User: The target is 8563_t:CDS:1, a protein from Funneliformis, and this sequence may be just one domain of it: MKLAEQQVQEFLEYLTIHPIFPPPIMNPEIIYKSLNGRSPKSRAKPTTIRSLLRFFMKESARQLQMIVDENIISRTEFHLRKRATMEEMSVYKRLSDQVNERIKRK

The starting design is a 72-residue minibinder: LSARFYQLQAETRALQRILAAVRADPGASEALAEAVKAEAIRVFREQLRVGERDEREEERERRRGGGRPRRQ

Where does it sit on the target?

Reply: Two binder helices lie across a mostly helical site. One target stretch supplies Q9, L12, E13, T16, I17 and the loop residue P19, and another supplies K82, R83 and E88. All structures and outcomes here are computed predictions, not laboratory measurements.

User: With the starting design as the parent sequence, what do R to L at position 13 and Q to N at position 16 do?

Reply: Predicted affinity decreases sharply. On the binder's first helix, R13 forms a salt bridge with target E88 and hydrogen bonds to the backbone of target R83, while Q16 bonds to the backbone of target T16. Leucine lacks the polar group and asparagine has less reach, but the variant has no reliable pose, and either edit could be responsible.

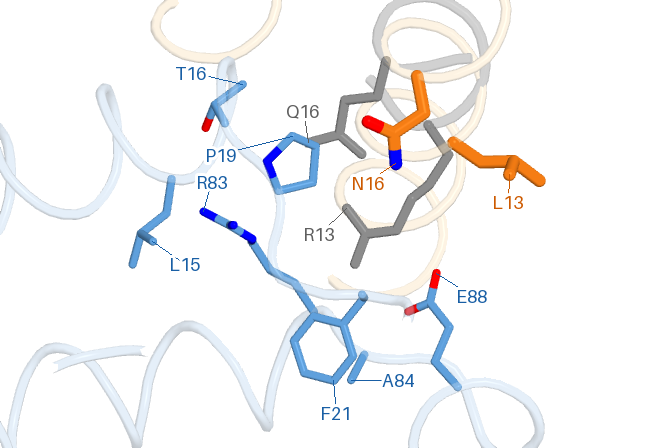
R to L at position 13 and Q to N at position 16, overlaid on the parent pose, with old side chains gray, new ones orange and target residues, including T16, R83 and E88, blue. Only one of the repeated predictions is pictured each time, with dashes for its possible hydrogen bonds; the discussion ignores those that don't recur across predictions.

User: What about T to N at position 12 with R to Q at position 45?

Reply: Computed binding goes down steeply. Binder T12 only grazes target T16, whereas R45, on the second helix, makes a salt bridge with target E13. Losing that charge pair is a plausible cause, though the edits come together and the variant's placement is uncertain.

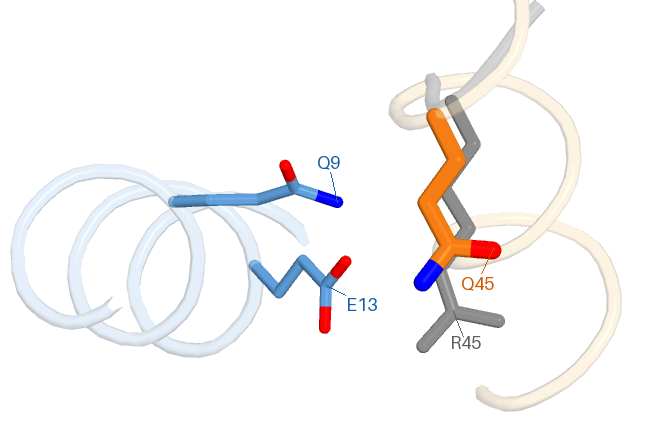
R to Q at position 45, overlaid on the parent pose near target Q9 and E13.

User: And L to I at position 19 with E to R at position 55?

Reply: This variant is predicted to bind more weakly. Binder L19 rests against target I17, which isoleucine hardly reaches. Binder E55 pairs with target K82, while arginine, positive like that lysine, finds no lasting contact. Both losses may contribute.

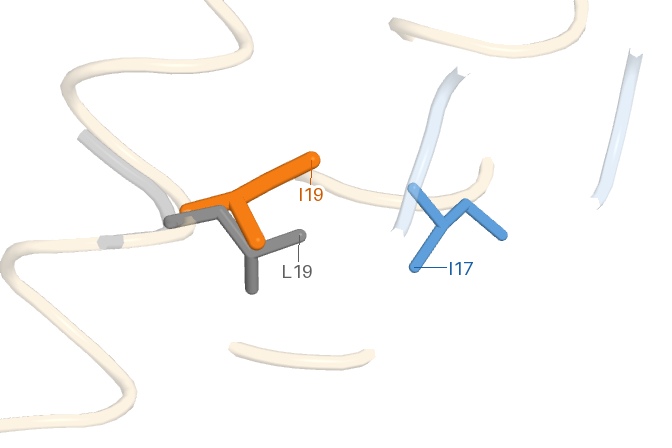
L to I at position 19, beside target I17.

User: What does L to Y at position 19 do?

Reply: It is predicted to be strongly deleterious, leaving no dependable pose. The larger, polar-tipped ring may not fit where leucine meets target I17.

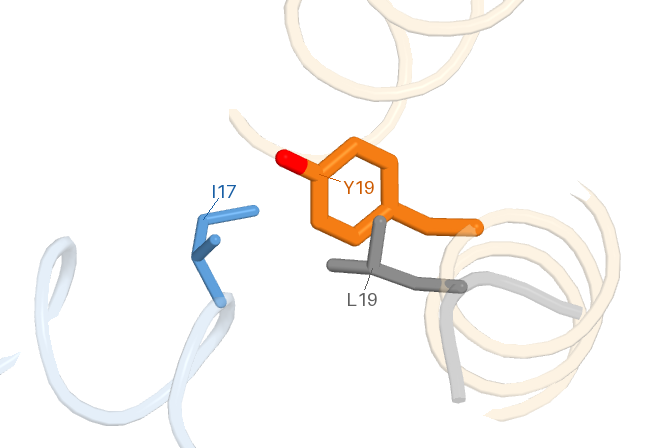
L to Y at position 19, beside target I17.

User: How about R to L at position 45?

Reply: Predicted affinity decreases greatly. Binder R45 both lies against target E13 and pairs with its charge. With leucine the binder cannot be placed reliably, suggesting that a hydrophobic side chain is a poor partner for this acid.

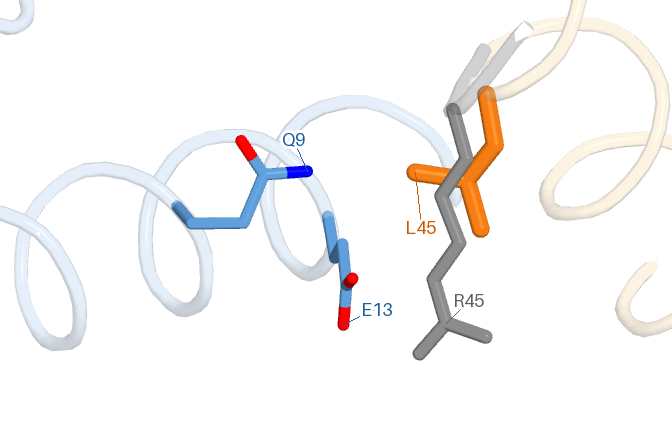
R to L at position 45, near target Q9 and E13.

User: And L to M at position 48?

Reply: The edit is predicted to be neutral. On the second helix, leucine touches target Q9, while methionine meets target H79 instead, and binder L1 loses contact with target K82. The rearrangement brings no net gain, so the parent sequence stays.

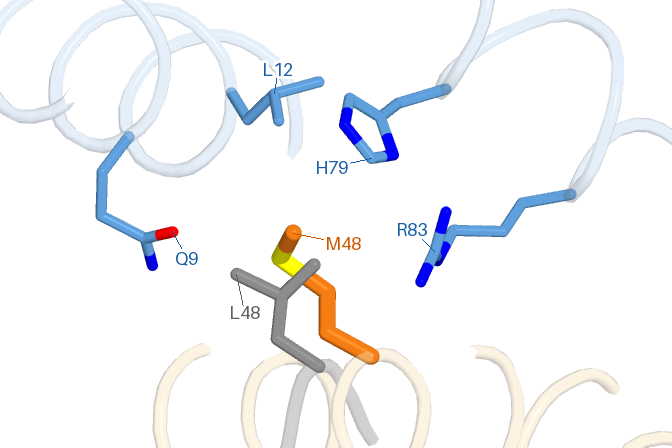
L to M at position 48, with target Q9, L12, H79 and R83.

User: What follows from Q to F at position 9 with R to K at position 45?

Reply: The variant is predicted to bind far more weakly. Binder Q9 hydrogen bonds to the backbone of target R83, which a phenylalanine side chain cannot do. Lysine keeps the charge facing target E13 but is shorter than arginine. No trustworthy pose emerges, and each edit's share is unclear.

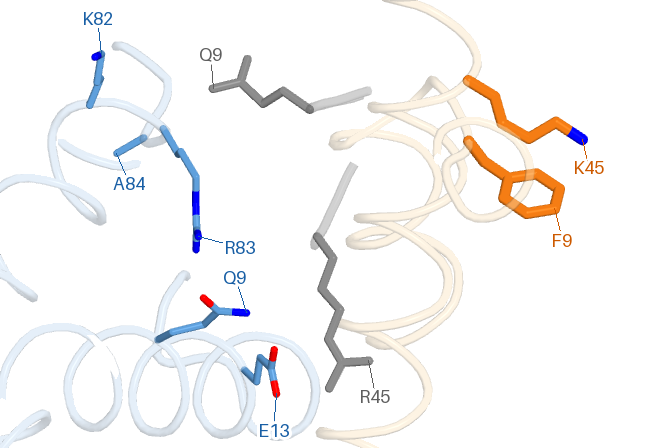
Q to F at position 9 and R to K at position 45, overlaid on the parent pose near target E13 and R83.

User: What about A to L at position 3 with E to D at position 55?

Reply: Predicted affinity increases, and this variant becomes the parent sequence. Binder position 3 has no stable target contact before or after. Aspartate keeps the salt bridge with target K82, and binder L48 loses its contact with target Q9. These contacts do not explain the gain, and neither edit can take sole credit.

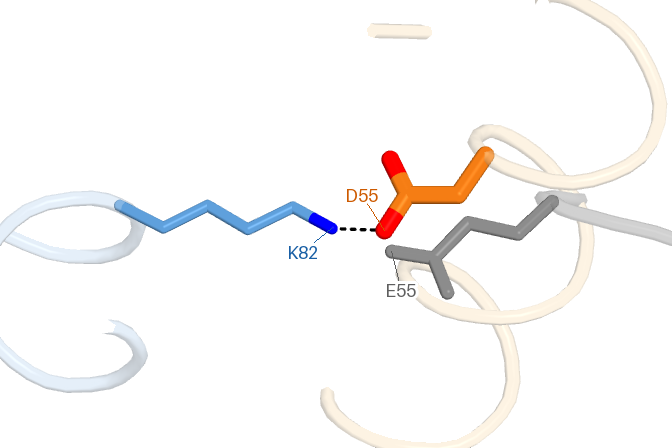
E to D at position 55, beside target K82.

User: How does R to W at position 23 fare?

Reply: Computed binding goes down sharply. Binder R23, on the first helix, donates a hydrogen bond to the backbone of target I17. A bulky, rigid tryptophan probably cannot reproduce that reach, though its pose is too uncertain to tell.

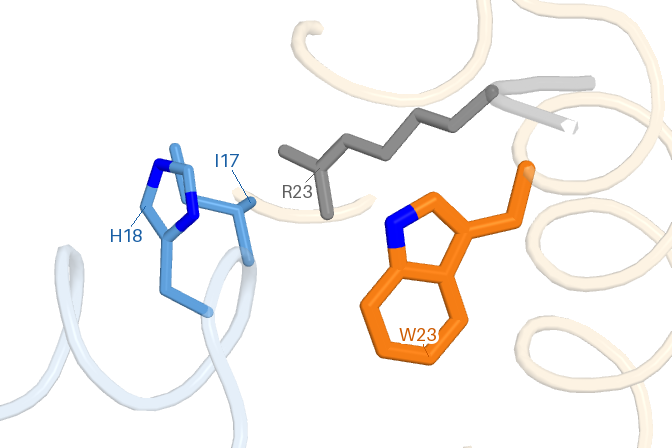
R to W at position 23, overlaid on the parent pose near target I17 and H18.

User: And L to Q at position 1?

Reply: This edit is predicted to be beneficial and joins the parent sequence. Both residues lie against target K82 from the binder's terminal loop, and binder L48 regains contact with target Q9. A polar residue may suit a chain end beside a lysine better than leucine does.

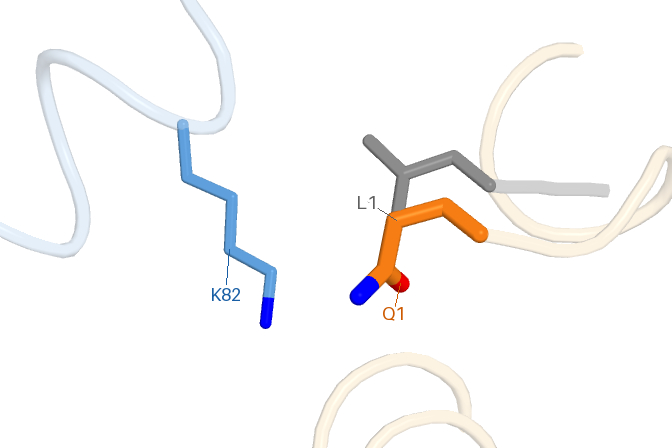
L to Q at position 1, beside target K82.

User: What does R to K at position 45 do alone?

Reply: Predicted affinity decreases. Lysine preserves the salt bridge with target E13, but binder L48 slips away from target Q9. Charge alone seems insufficient, and arginine's longer reach and broad hydrogen-bonding tip may seat this helix better.

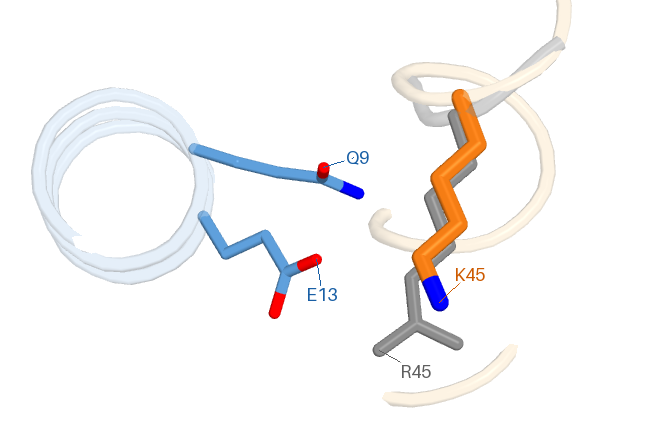
R to K at position 45, near target Q9 and E13.

User: What about R to Q at position 13 with R to L at position 23?

Reply: The pair is predicted to be strongly deleterious. Glutamine lacks the charge that binder R13 offers target E88, and leucine cannot replace the hydrogen bond from binder R23 to the target I17 backbone. The variant has no credible pose, and either loss could matter.

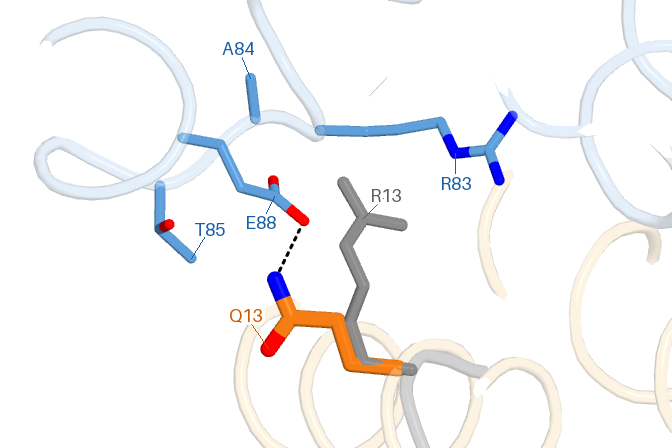
R to Q at position 13, with target R83, A84, T85 and E88.

User: And R to K at position 23 with A to F at position 40?

Reply: Computed binding goes down by a wide margin. Binder A40, on the second helix, just brushes target T16 and I17, so phenylalanine might crowd them. Lysine might also miss the backbone bond to target I17. With the placement unresolved, both remain inferences.

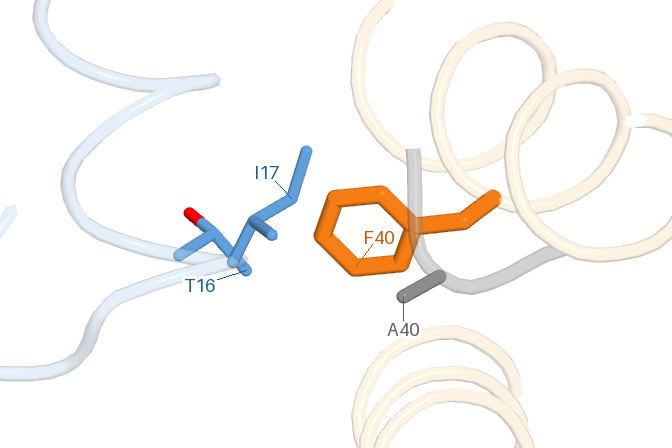
A to F at position 40, near target T16 and I17.

User: What happens with T to I at position 12?

Reply: The variant is predicted to bind more tightly and becomes the parent sequence. Isoleucine, like threonine, only skims target T16, and binder R13 loses its bond to the target R83 backbone, so the contacts offer no explanation. Isoleucine favors a helix more than threonine or asparagine does, which might help.

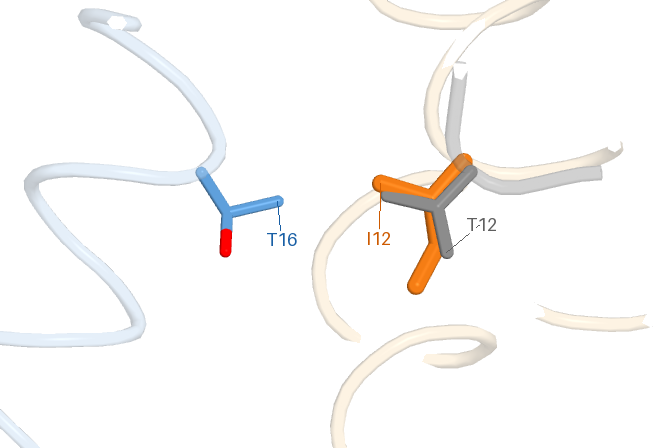
T to I at position 12, beside target T16.

User: How about Q to K at position 47?

Reply: Predicted affinity decreases steeply. Binder Q47, on the second helix, lies against target R83 and hydrogen bonds to it, while lysine scarcely touches it. Binder Q1 and F5 also lose contact with target K82, and binder Q9 stops packing against target R83. The added positive charge probably repels this basic patch.

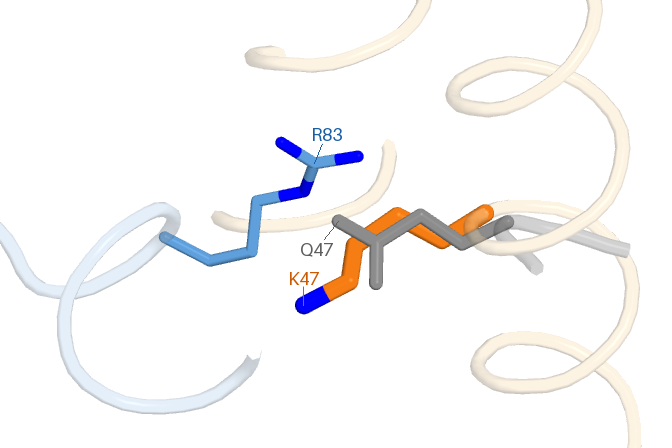
Q to K at position 47, beside target R83.

User: And Q to F at position 1 with R to Q at position 45?

Reply: This variant is predicted to bind much more weakly. Phenylalanine keeps the contact with target K82, although binder F5 loses its own. At position 45, the salt bridge to target E13 gives way to a hydrogen bond. That fits the other losses on replacing R45, but position 1 may contribute too.

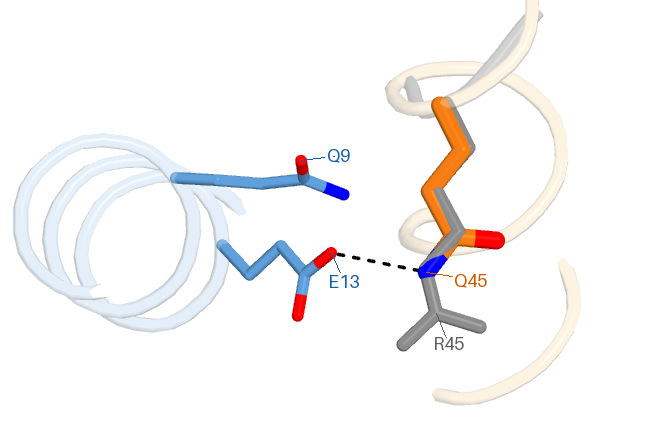
R to Q at position 45, near target Q9 and E13.

User: What does D to E at position 55 do?

Reply: Computed binding is essentially unchanged, and the parent sequence keeps D55. Either acid pairs with target K82, so length seems unimportant here. This hints that binder L3 contributed to the earlier joint gain, though the surrounding sequence now differs.

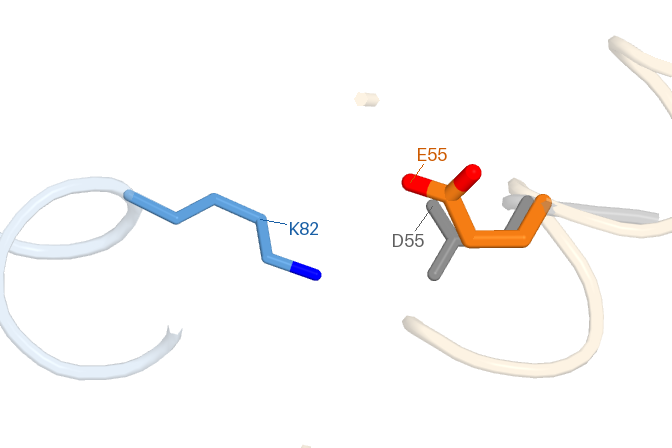
D to E at position 55, beside target K82.

User: What about R to F at position 45 with L to A at position 48?

Reply: Together they are predicted to be highly deleterious. Phenylalanine lies against target Q9 and E13 without a salt bridge, while alanine gives up target Q9 and only grazes target R83. Binder Q1, F5 and Q9 lose packing at target K82 and R83, although binder R13 regains its backbone bond. Lost charge and lost bulk may both count.

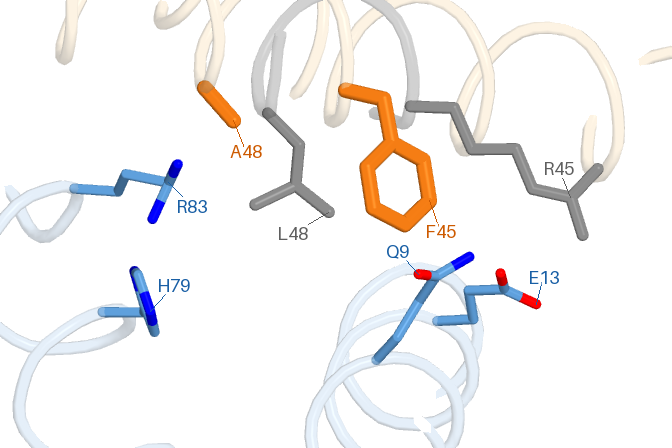
R to F at position 45 and L to A at position 48, with target Q9, E13, H79 and R83.

User: And Q to R at position 9?

Reply: It is predicted to be neutral, so the parent sequence keeps glutamine. Arginine still rests on target R83, adds contact with T85, and bonds to the backbone of A84 instead of R83. Binder R13 recovers its bond to the target R83 backbone. One hydrogen bond donor apparently substitutes for another.

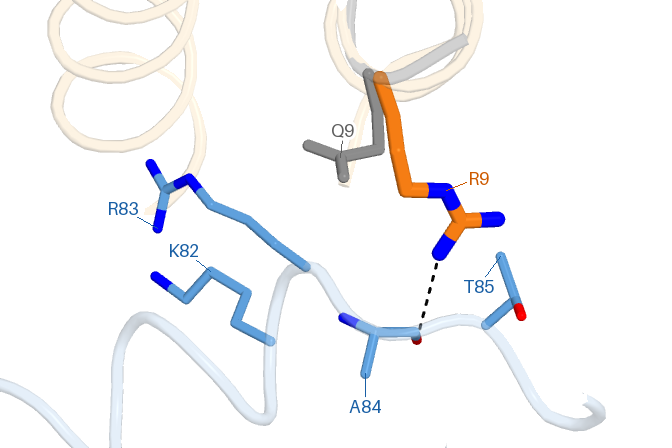
Q to R at position 9, with target K82, R83, A84 and T85.

User: Which design is best overall?

Reply: It carries L to Q at position 1, A to L at position 3, T to I at position 12 and E to D at position 55. Its predicted affinity is far above the starting design's, and its interface is modelled with confidence.

Its sequence is: QSLRFYQLQAEIRALQRILAAVRADPGASEALAEAVKAEAIRVFREQLRVGERDDREEERERRRGGGRPRRQ

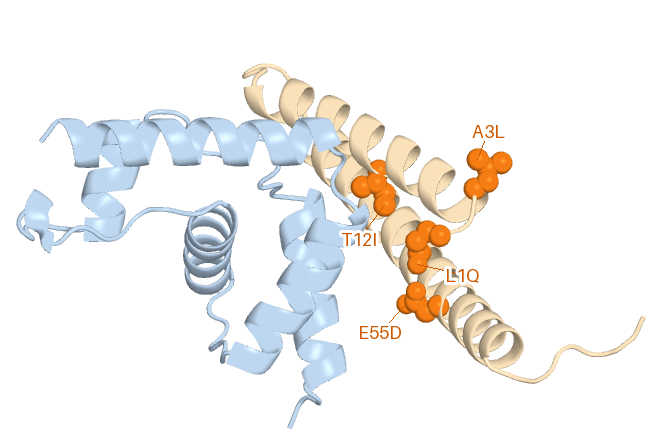
The final complex, with the target pale blue, the binder pale orange and side chains that differ from the start as orange spheres.

User: What does this target want from a binder?

Reply: The predictions favor complementary charges: arginine at binder position 45 for target E13 and, on evidence from paired edits, arginine at 13 for target E88 and either acid at 55 for target K82. They also favor hydrogen bond donors for the target backbone, namely binder Q16, R23 and glutamine or arginine at 9, with neutral Q47 beside target R83.

Binder L19 supplies packing against target I17, and leucine or methionine serves at 48. Binder F5, K37, I41 and F44 also line the modelled interface, but no variant tests them. At the margins, the predictions prefer glutamine at 1 and isoleucine at 12.

They disfavor replacing binder R45, even with lysine, putting lysine at 47 beside the target's basic patch, and placing large aromatic rings at 19 or 23.